# Editing a minibinder against a NusG-like N-terminal domain-containing protein

Target, a NusG-like N-terminal domain-containing protein: MEATERDIKKWYPVCTQSRAEKKAYSELTRKNITSYLPLQRQMKQWSDRKKWVEEPLIRSYLFVHISRQQQAEVLMTSGIARFIYFSGHIASMPEQQIEQLKLLTASPYELEITENNLLEGEKITIKAGPLQGMSGEVVAYRSQKKLLVRMTELNHAILVHIPASLIGRR

Starting binder, 69 residues: MTVEEKVRRVAEKYGVDPEEIKREFFEIMREKLVEEYSDEELEELFEENVDIFLEYYEEKMRREREREQ

Here is the predicted structure of the unmutated complex.
């Protein structure tokens, strides 16, 4: 039982130091450790010009797909500070949630990260467009309806700026 | 078990001072982290990472004992 559990690969969130996300991702890749760093393109002001840059969507976090016996190797990787714990156990993410992150970051919609403290909204499943099939909650945010996707294990959530016509459906 | 109890058990198993285990964690983290952390911050990281670190430490000690035999 324990040997089988130690061989199973799961997705784990890890915390990095601030501004060390890309370095940690690069080091993990060099070690042949499967990892995912969600990036979001942002327009940045640079002197008198604007420039597109890719920034970590969730600051100080990335995800590793590893077995239990690889956890120490990840922890010892430059830039990695810690794993996330829930009730004495290292938190892991369902693979579906990682795929949701990949769909969100590949979509044309603006994403905003917030703490997982918004009141529960009406549950929906998107029926059309790039996020077809994704489930989330309809919430009011700054006087607009938004799609909310919760990442409970991280105590974070994603606000998706999606056309209102797609949000009102069941 | 508390963090202190976990560390003490491993220390007794390998005949080392429990503070030596924690000191090794501090040294490793200072080397690999980009920004300097205070001793209080390193203590918090140790507590958060103790299970993973102790597994690493035991594997290291097992390898050292095998080389001596």

The site on the target combined a largely hydrophobic helical patch, including Ala72, Leu75 and Met76, with the loop that followed it, from Thr77 to Tyr85. Gln17 and Arg68 lay nearby. The binder approached with its second and third helices and the loop joining them.

All structures and binding outcomes described here were computed, not measured. Each design made a single edit to the template, meaning the best design up to that point, and was compared with it.

## 1. L33F

Binder Leu33, in the loop after helix 2, rested against target Gln17 and was replaced with the larger, aromatic phenylalanine. In the L33F variant, the predicted interaction with the target was preserved.

The ring kept the contact with Gln17 and also reached target Ala81. Extra hydrophobic surface apparently had little value here, and the template kept its leucine.

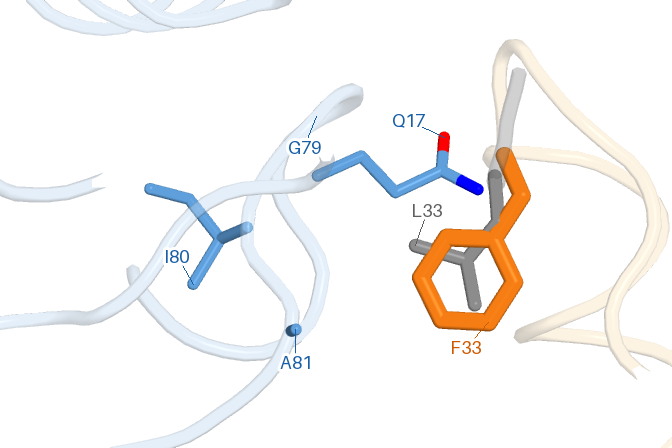
L33F beside target Gln17, Gly79, Ile80 and Ala81, with the old side chain in gray, the new one in orange and target residues in blue. The close-ups each come from a single predicted structure, whose polar contacts are dashed; some don't hold up in repeat predictions, and the text doesn't count them.

## 2. E35D

In the same loop, binder Glu35 hydrogen-bonded through its backbone to target Gln17. Aspartate kept the charge on a shorter side chain. For predicted binding, E35D was neutral.

Asp35 made the same bond, probably because a main-chain contact depends little on side-chain length. The edit was not carried forward.

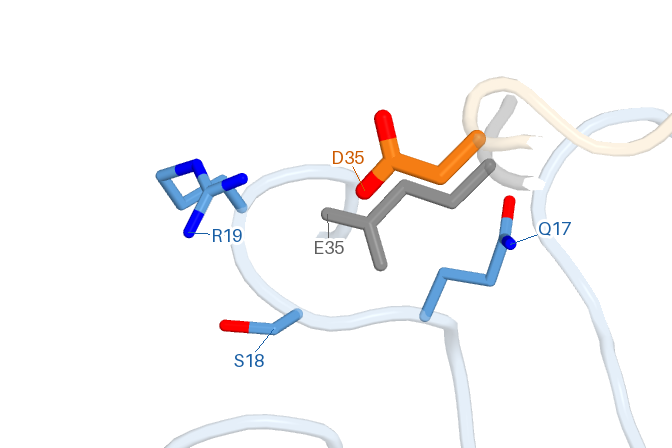
E35D near target Gln17, Ser18 and Arg19.

## 3. I28T

Binder Ile28, on helix 2, lay against target Met76. Threonine is similarly branched, but smaller and polar. The computed verdict on I28T was an equivalent binder.

Thr28 only grazed Met76. Other binder residues, including Phe53 and Tyr56, also covered that methionine, which may explain the tolerance. Ile28 stayed.

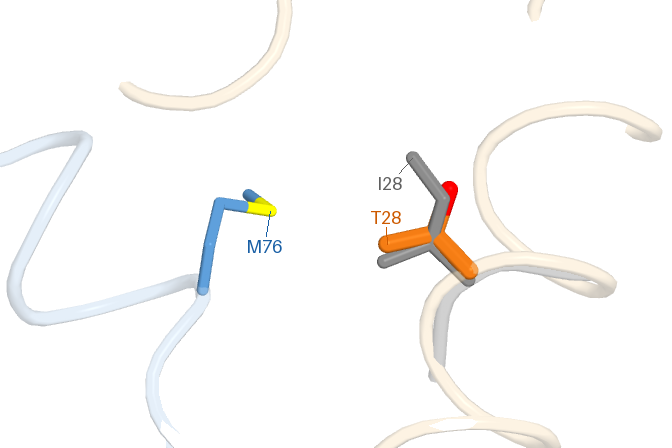
I28T next to target Met76.

## 4. L33S

Binder Leu33, still resting on target Gln17, was changed to the small, polar serine. The L33S variant was predicted to associate with the target more readily than the template.

Ser33 made only a glancing contact with Gln17, and binder Met29 lost its packing against target Leu75. These losses do not explain the gain. Since phenylalanine had brought nothing, one possibility is that a small polar residue let the loop settle more comfortably than a bulky hydrophobic one. L33S entered the template.

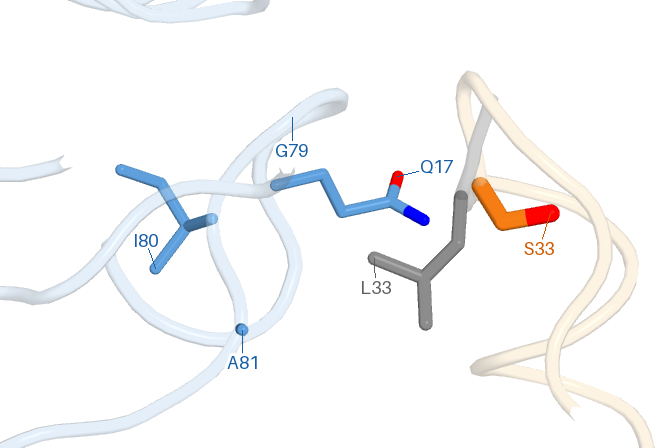
L33S beside target Gln17, Gly79, Ile80 and Ala81.

## 5. E55W

In the template, binder Glu55 on helix 3 formed a salt bridge with target Arg68. The edit replaced it with tryptophan, which is uncharged and very large. In the E55W variant, the predicted interaction was greatly weakened.

The complex could not be modelled with confidence, so no new contacts could be assigned. A plausible cause was that the rigid indole did not fit beside the target helix bearing Arg68, although this design alone could not separate added bulk from lost charge. The edit was discarded.

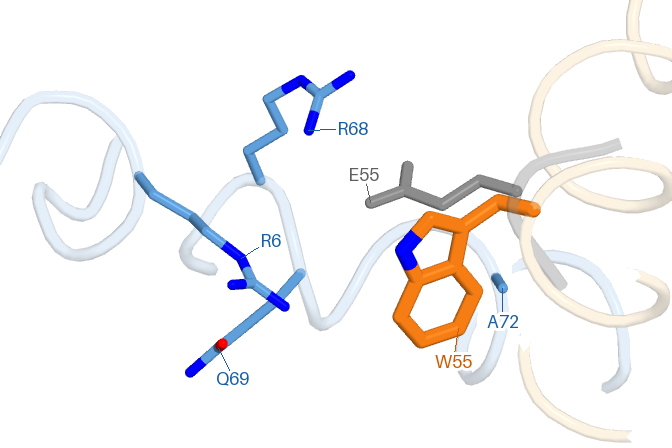
E55W overlaid on the template's pose, near target Arg6, Arg68, Gln69 and Ala72.

## 6. E55D

Binder Glu55, the partner of target Arg68, was next shortened to aspartate. The predicted effect on binding was neutral.

Asp55 scarcely reached Arg68 and no longer formed the salt bridge. This suggested that the bridge contributed little, and that tryptophan's size had been the larger problem. The template kept Glu55.

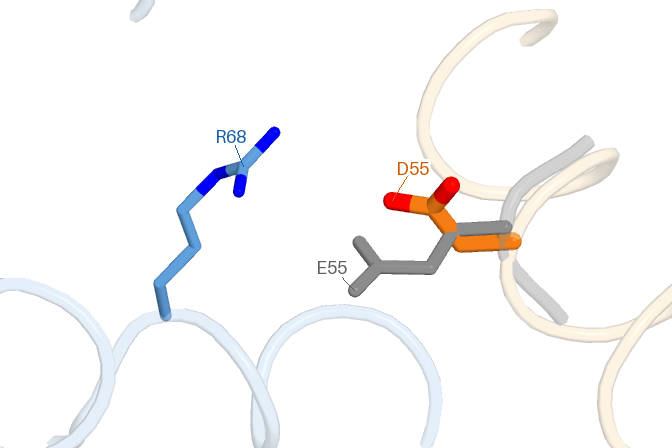
E55D opposite target Arg68.

## 7. E36P

Binder Glu36 sat in the connecting loop without any lasting target contact. It was replaced with proline, whose ring restricts the backbone. The computed verdict on E36P was an improved binder.

Pro36 made no persistent contact either, so the benefit was presumably indirect. Proline may have steadied the loop in a shape that presented the backbones of binder residues 34 and 35 to target Gln17. The edit joined L33S in the template.

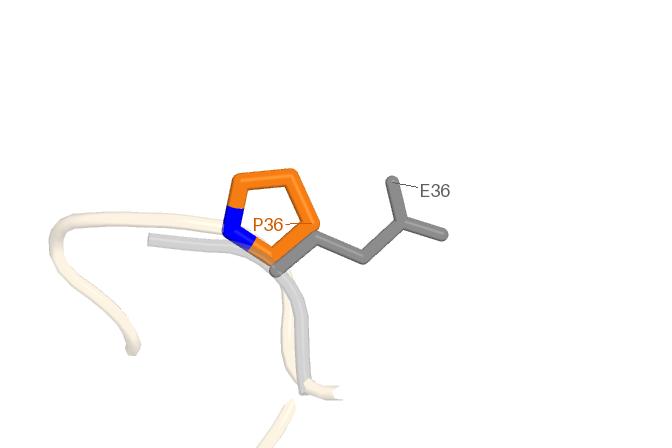
E36P, with no target residue close enough to be drawn.

## 8. K32F

Binder Lys32, near the end of helix 2, hydrogen-bonded to the backbone of target Leu75, Thr77 and Ile80. It also lay against Met76 and bonded through its own backbone to Ser78. Phenylalanine took its place. The K32F variant was predicted to associate far less readily than the template.

No reliable binding arrangement emerged. Where a helix ends, backbone carbonyls are left without helical partners, and a lysine ammonium group is well suited to satisfying them. Phenylalanine's side chain donates no hydrogen bonds, so the edit probably removed an anchor while crowding a polar site. Lys32 was retained.

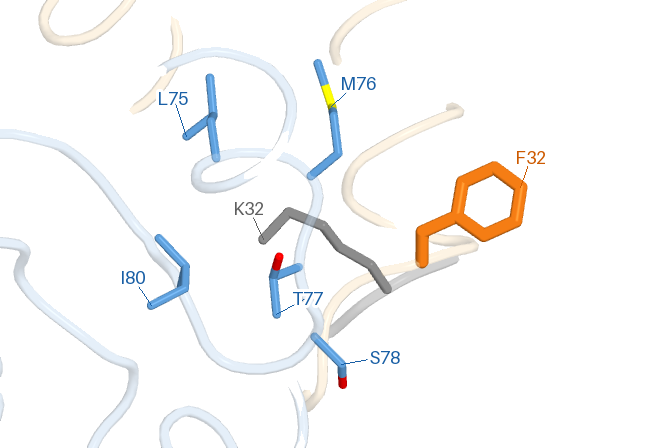
K32F overlaid on the template's pose, among target Leu75, Met76, Thr77, Ser78 and Ile80.

## 9. E48A

Binder Glu48, on helix 3, packed against target Arg82 and formed a salt bridge with it. The edit cut it back to alanine. In the E48A variant, the predicted interaction was strengthened.

Ala48 kept the packing without the salt bridge. An exposed charge pair can yield little once both partners have given up water and freedom of movement. Alanine may have avoided those costs while offering a compact nonpolar surface and favoring the helix. E48A was carried forward with L33S and E36P.

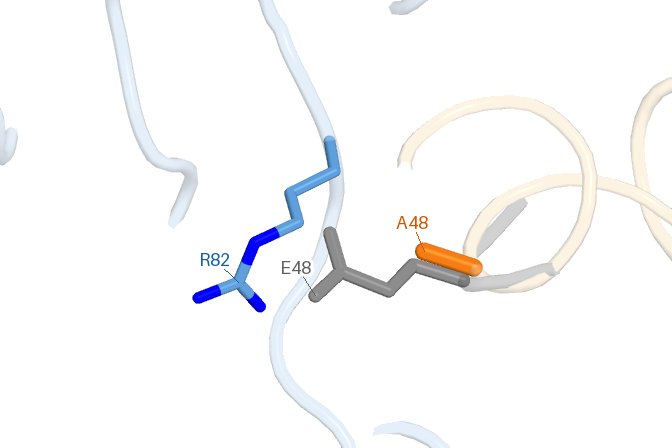
E48A against target Arg82.

## 10. S38T

Binder Ser38, in the loop leading into helix 3, had no regular contact with the target. Threonine added a methyl group while keeping the hydroxyl. For modelled binding, S38T was neutral.

Thr38 also stayed clear of the target, so the methyl presumably had nothing there to pack against. The template was unchanged.

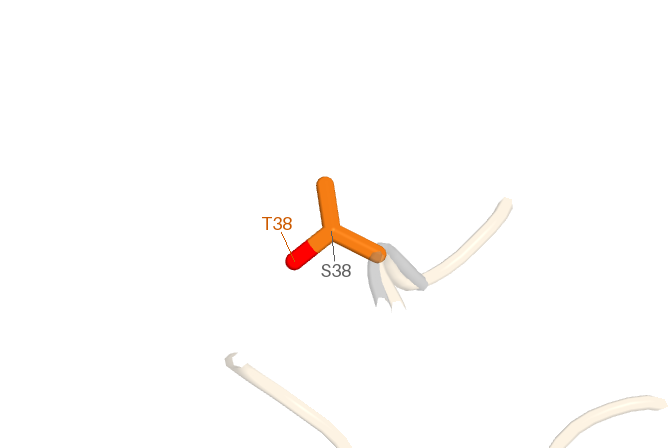
S38T, with no target residue within drawing range.

## 11. E20S

Binder Glu20 lay early in helix 2, off the interface, and was changed to serine. The prediction rated E20S an equivalent binder.

Ser20 gained no stable contact. The negative charge at this position seemed to matter little to the target, and the edit was not kept.

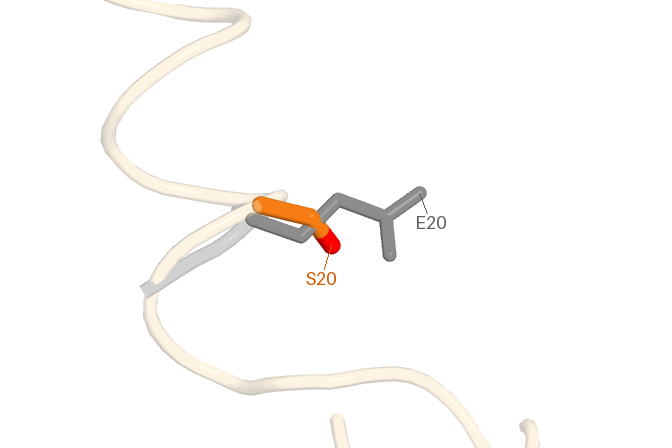
E20S, with no target residue near enough to show.

## 12. K32R

Binder Lys32, bonded to the backbone of target Leu75, Thr77 and Ile80, was exchanged for arginine, which is also positively charged. The K32R variant was expected to associate less readily than the template, though the drop was smaller than with phenylalanine.

Arg32 kept the main-chain bonds to target Ser78 and Gly79 and packed on Met76 and Ser78. Its side chain, however, bonded to the Met76 backbone in place of lysine's partners. The broad, flat guanidinium group apparently could not fit where the compact ammonium group had, so charge alone was not enough. Lysine stayed.

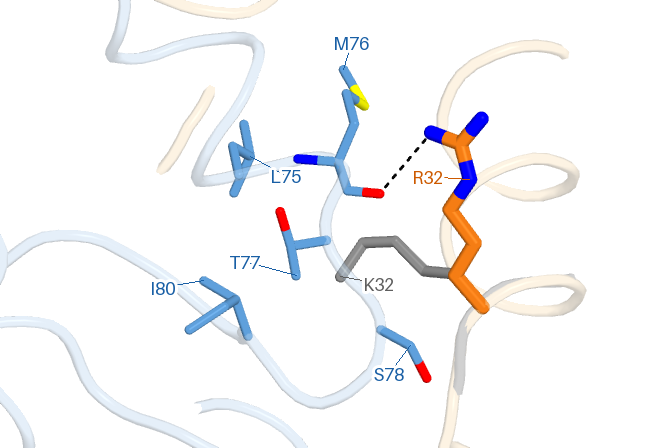
K32R among target Leu75, Met76, Thr77, Ser78 and Ile80.

## 13. F26R

Binder Phe26, on helix 2, had no sustained contact with the target. Arginine replaced its hydrophobic ring with a long, charged side chain. In the F26R variant, the predicted interaction was preserved.

Arg26 likewise found no steady partner on the target, which probably explains why so large a chemical change passed unnoticed. This did not establish whether the free binder would fold equally well. The template kept Phe26.

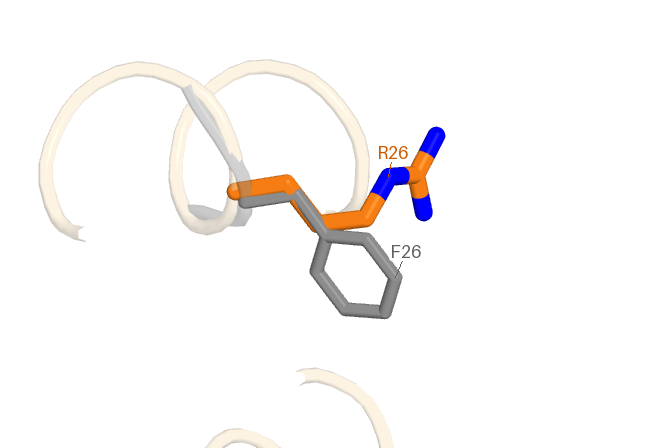
F26R, with no target residue close enough to appear.

## 14. A48V

Binder Ala48, which rested on target Arg82, was enlarged to valine. For predicted binding, A48V was neutral.

Val48 touched target Tyr85 as well as Arg82. The extra packing may have been offset by valine's weaker preference for helices. Either small nonpolar residue appeared to suit the position, and alanine remained.

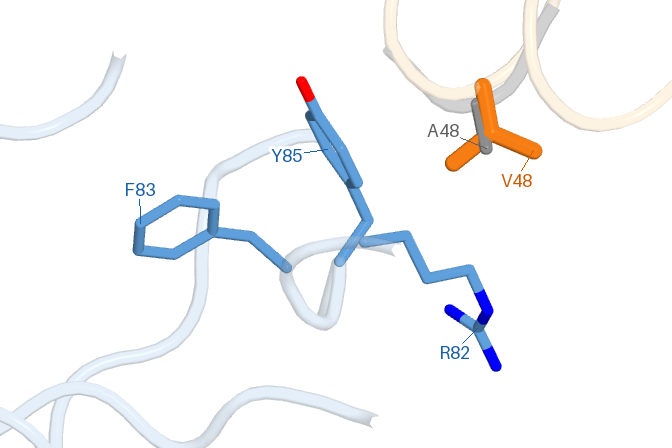
A48V beside target Arg82, Phe83 and Tyr85.

## 15. R63E

Binder Arg63, toward the far end of helix 3, made no lasting target contact. Glutamate reversed its charge. The computed verdict on R63E was an equivalent binder.

Glu63 also remained off the interface, probably too distant for the reversal to matter. The edit was not adopted.

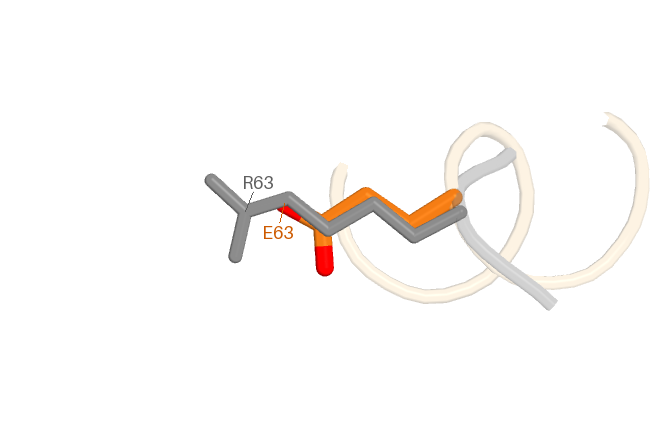
R63E, with no target residue near enough to be drawn.

## 16. E55S

Binder Glu55, still salt-bridged to target Arg68, was changed to serine, removing both charge and reach. The E55S variant was predicted to associate about as readily as the template.

Ser55 had no consistent target contact. Together with the aspartate result, this indicated that the bridge was dispensable and pointed again to bulk as tryptophan's likely fault. Glu55 was kept.

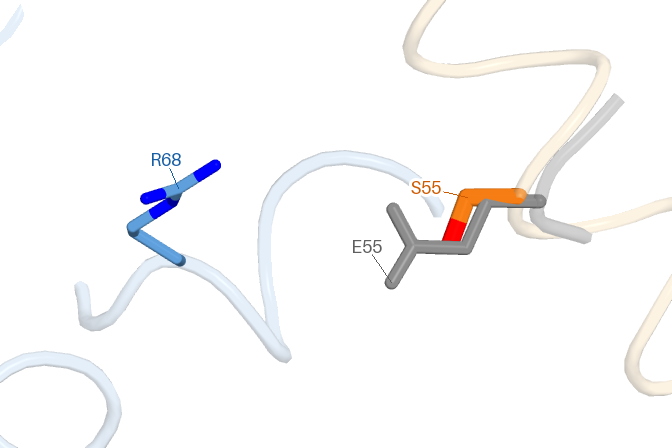
E55S opposite target Arg68.

## The best design

The best design was L33S/E36P/E48A. It had a confidently modelled interface and was predicted to bind far better than the starting binder.

Final sequence: MTVEEKVRRVAEKYGVDPEEIKREFFEIMREKSVEPYSDEELEELFEANVDIFLEYYEEKMRREREREQ

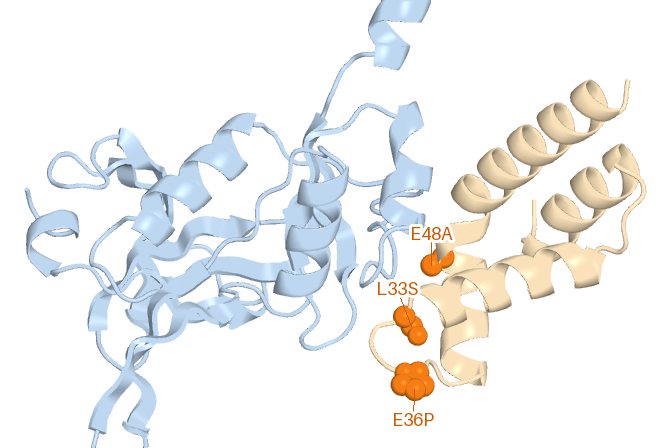
The whole final complex, with the target in pale blue, the binder in pale orange and the L33S/E36P/E48A side chains as orange spheres.

## What the target wants from a binder

The predictions favored lysine at binder position 32, bonding to the backbone of target Leu75, Thr77 and Ile80. Arginine was a poorer substitute and phenylalanine a far poorer one.

Hydrophobic side chains carried much of the remaining modelled interface. Binder Ile52 packed against target Gln71, Ala72, Leu75, Phe83 and Ile90, while Phe53 and Tyr56 covered Met76, with a more dispensable contact from Ile28. Binder Met29 and Leu45 rested on target Ala81, and the polar Asn49 bonded to its backbone. Apart from Ile28, these residues were never edited, so their roles were inferred from the structures.

In the binder loop, the predictions favored a small polar serine at 33 and proline at 36, with the backbones of residues 34 and 35 bonding to target Gln17. Opposite target Arg82, position 48 did best with a small nonpolar residue, alanine or valine. Position 55 accepted glutamate, aspartate or serine, but the bulky tryptophan was one to avoid. Neither salt bridge, to Arg68 or to Arg82, was needed for predicted binding, and simply adding contacts did not improve it.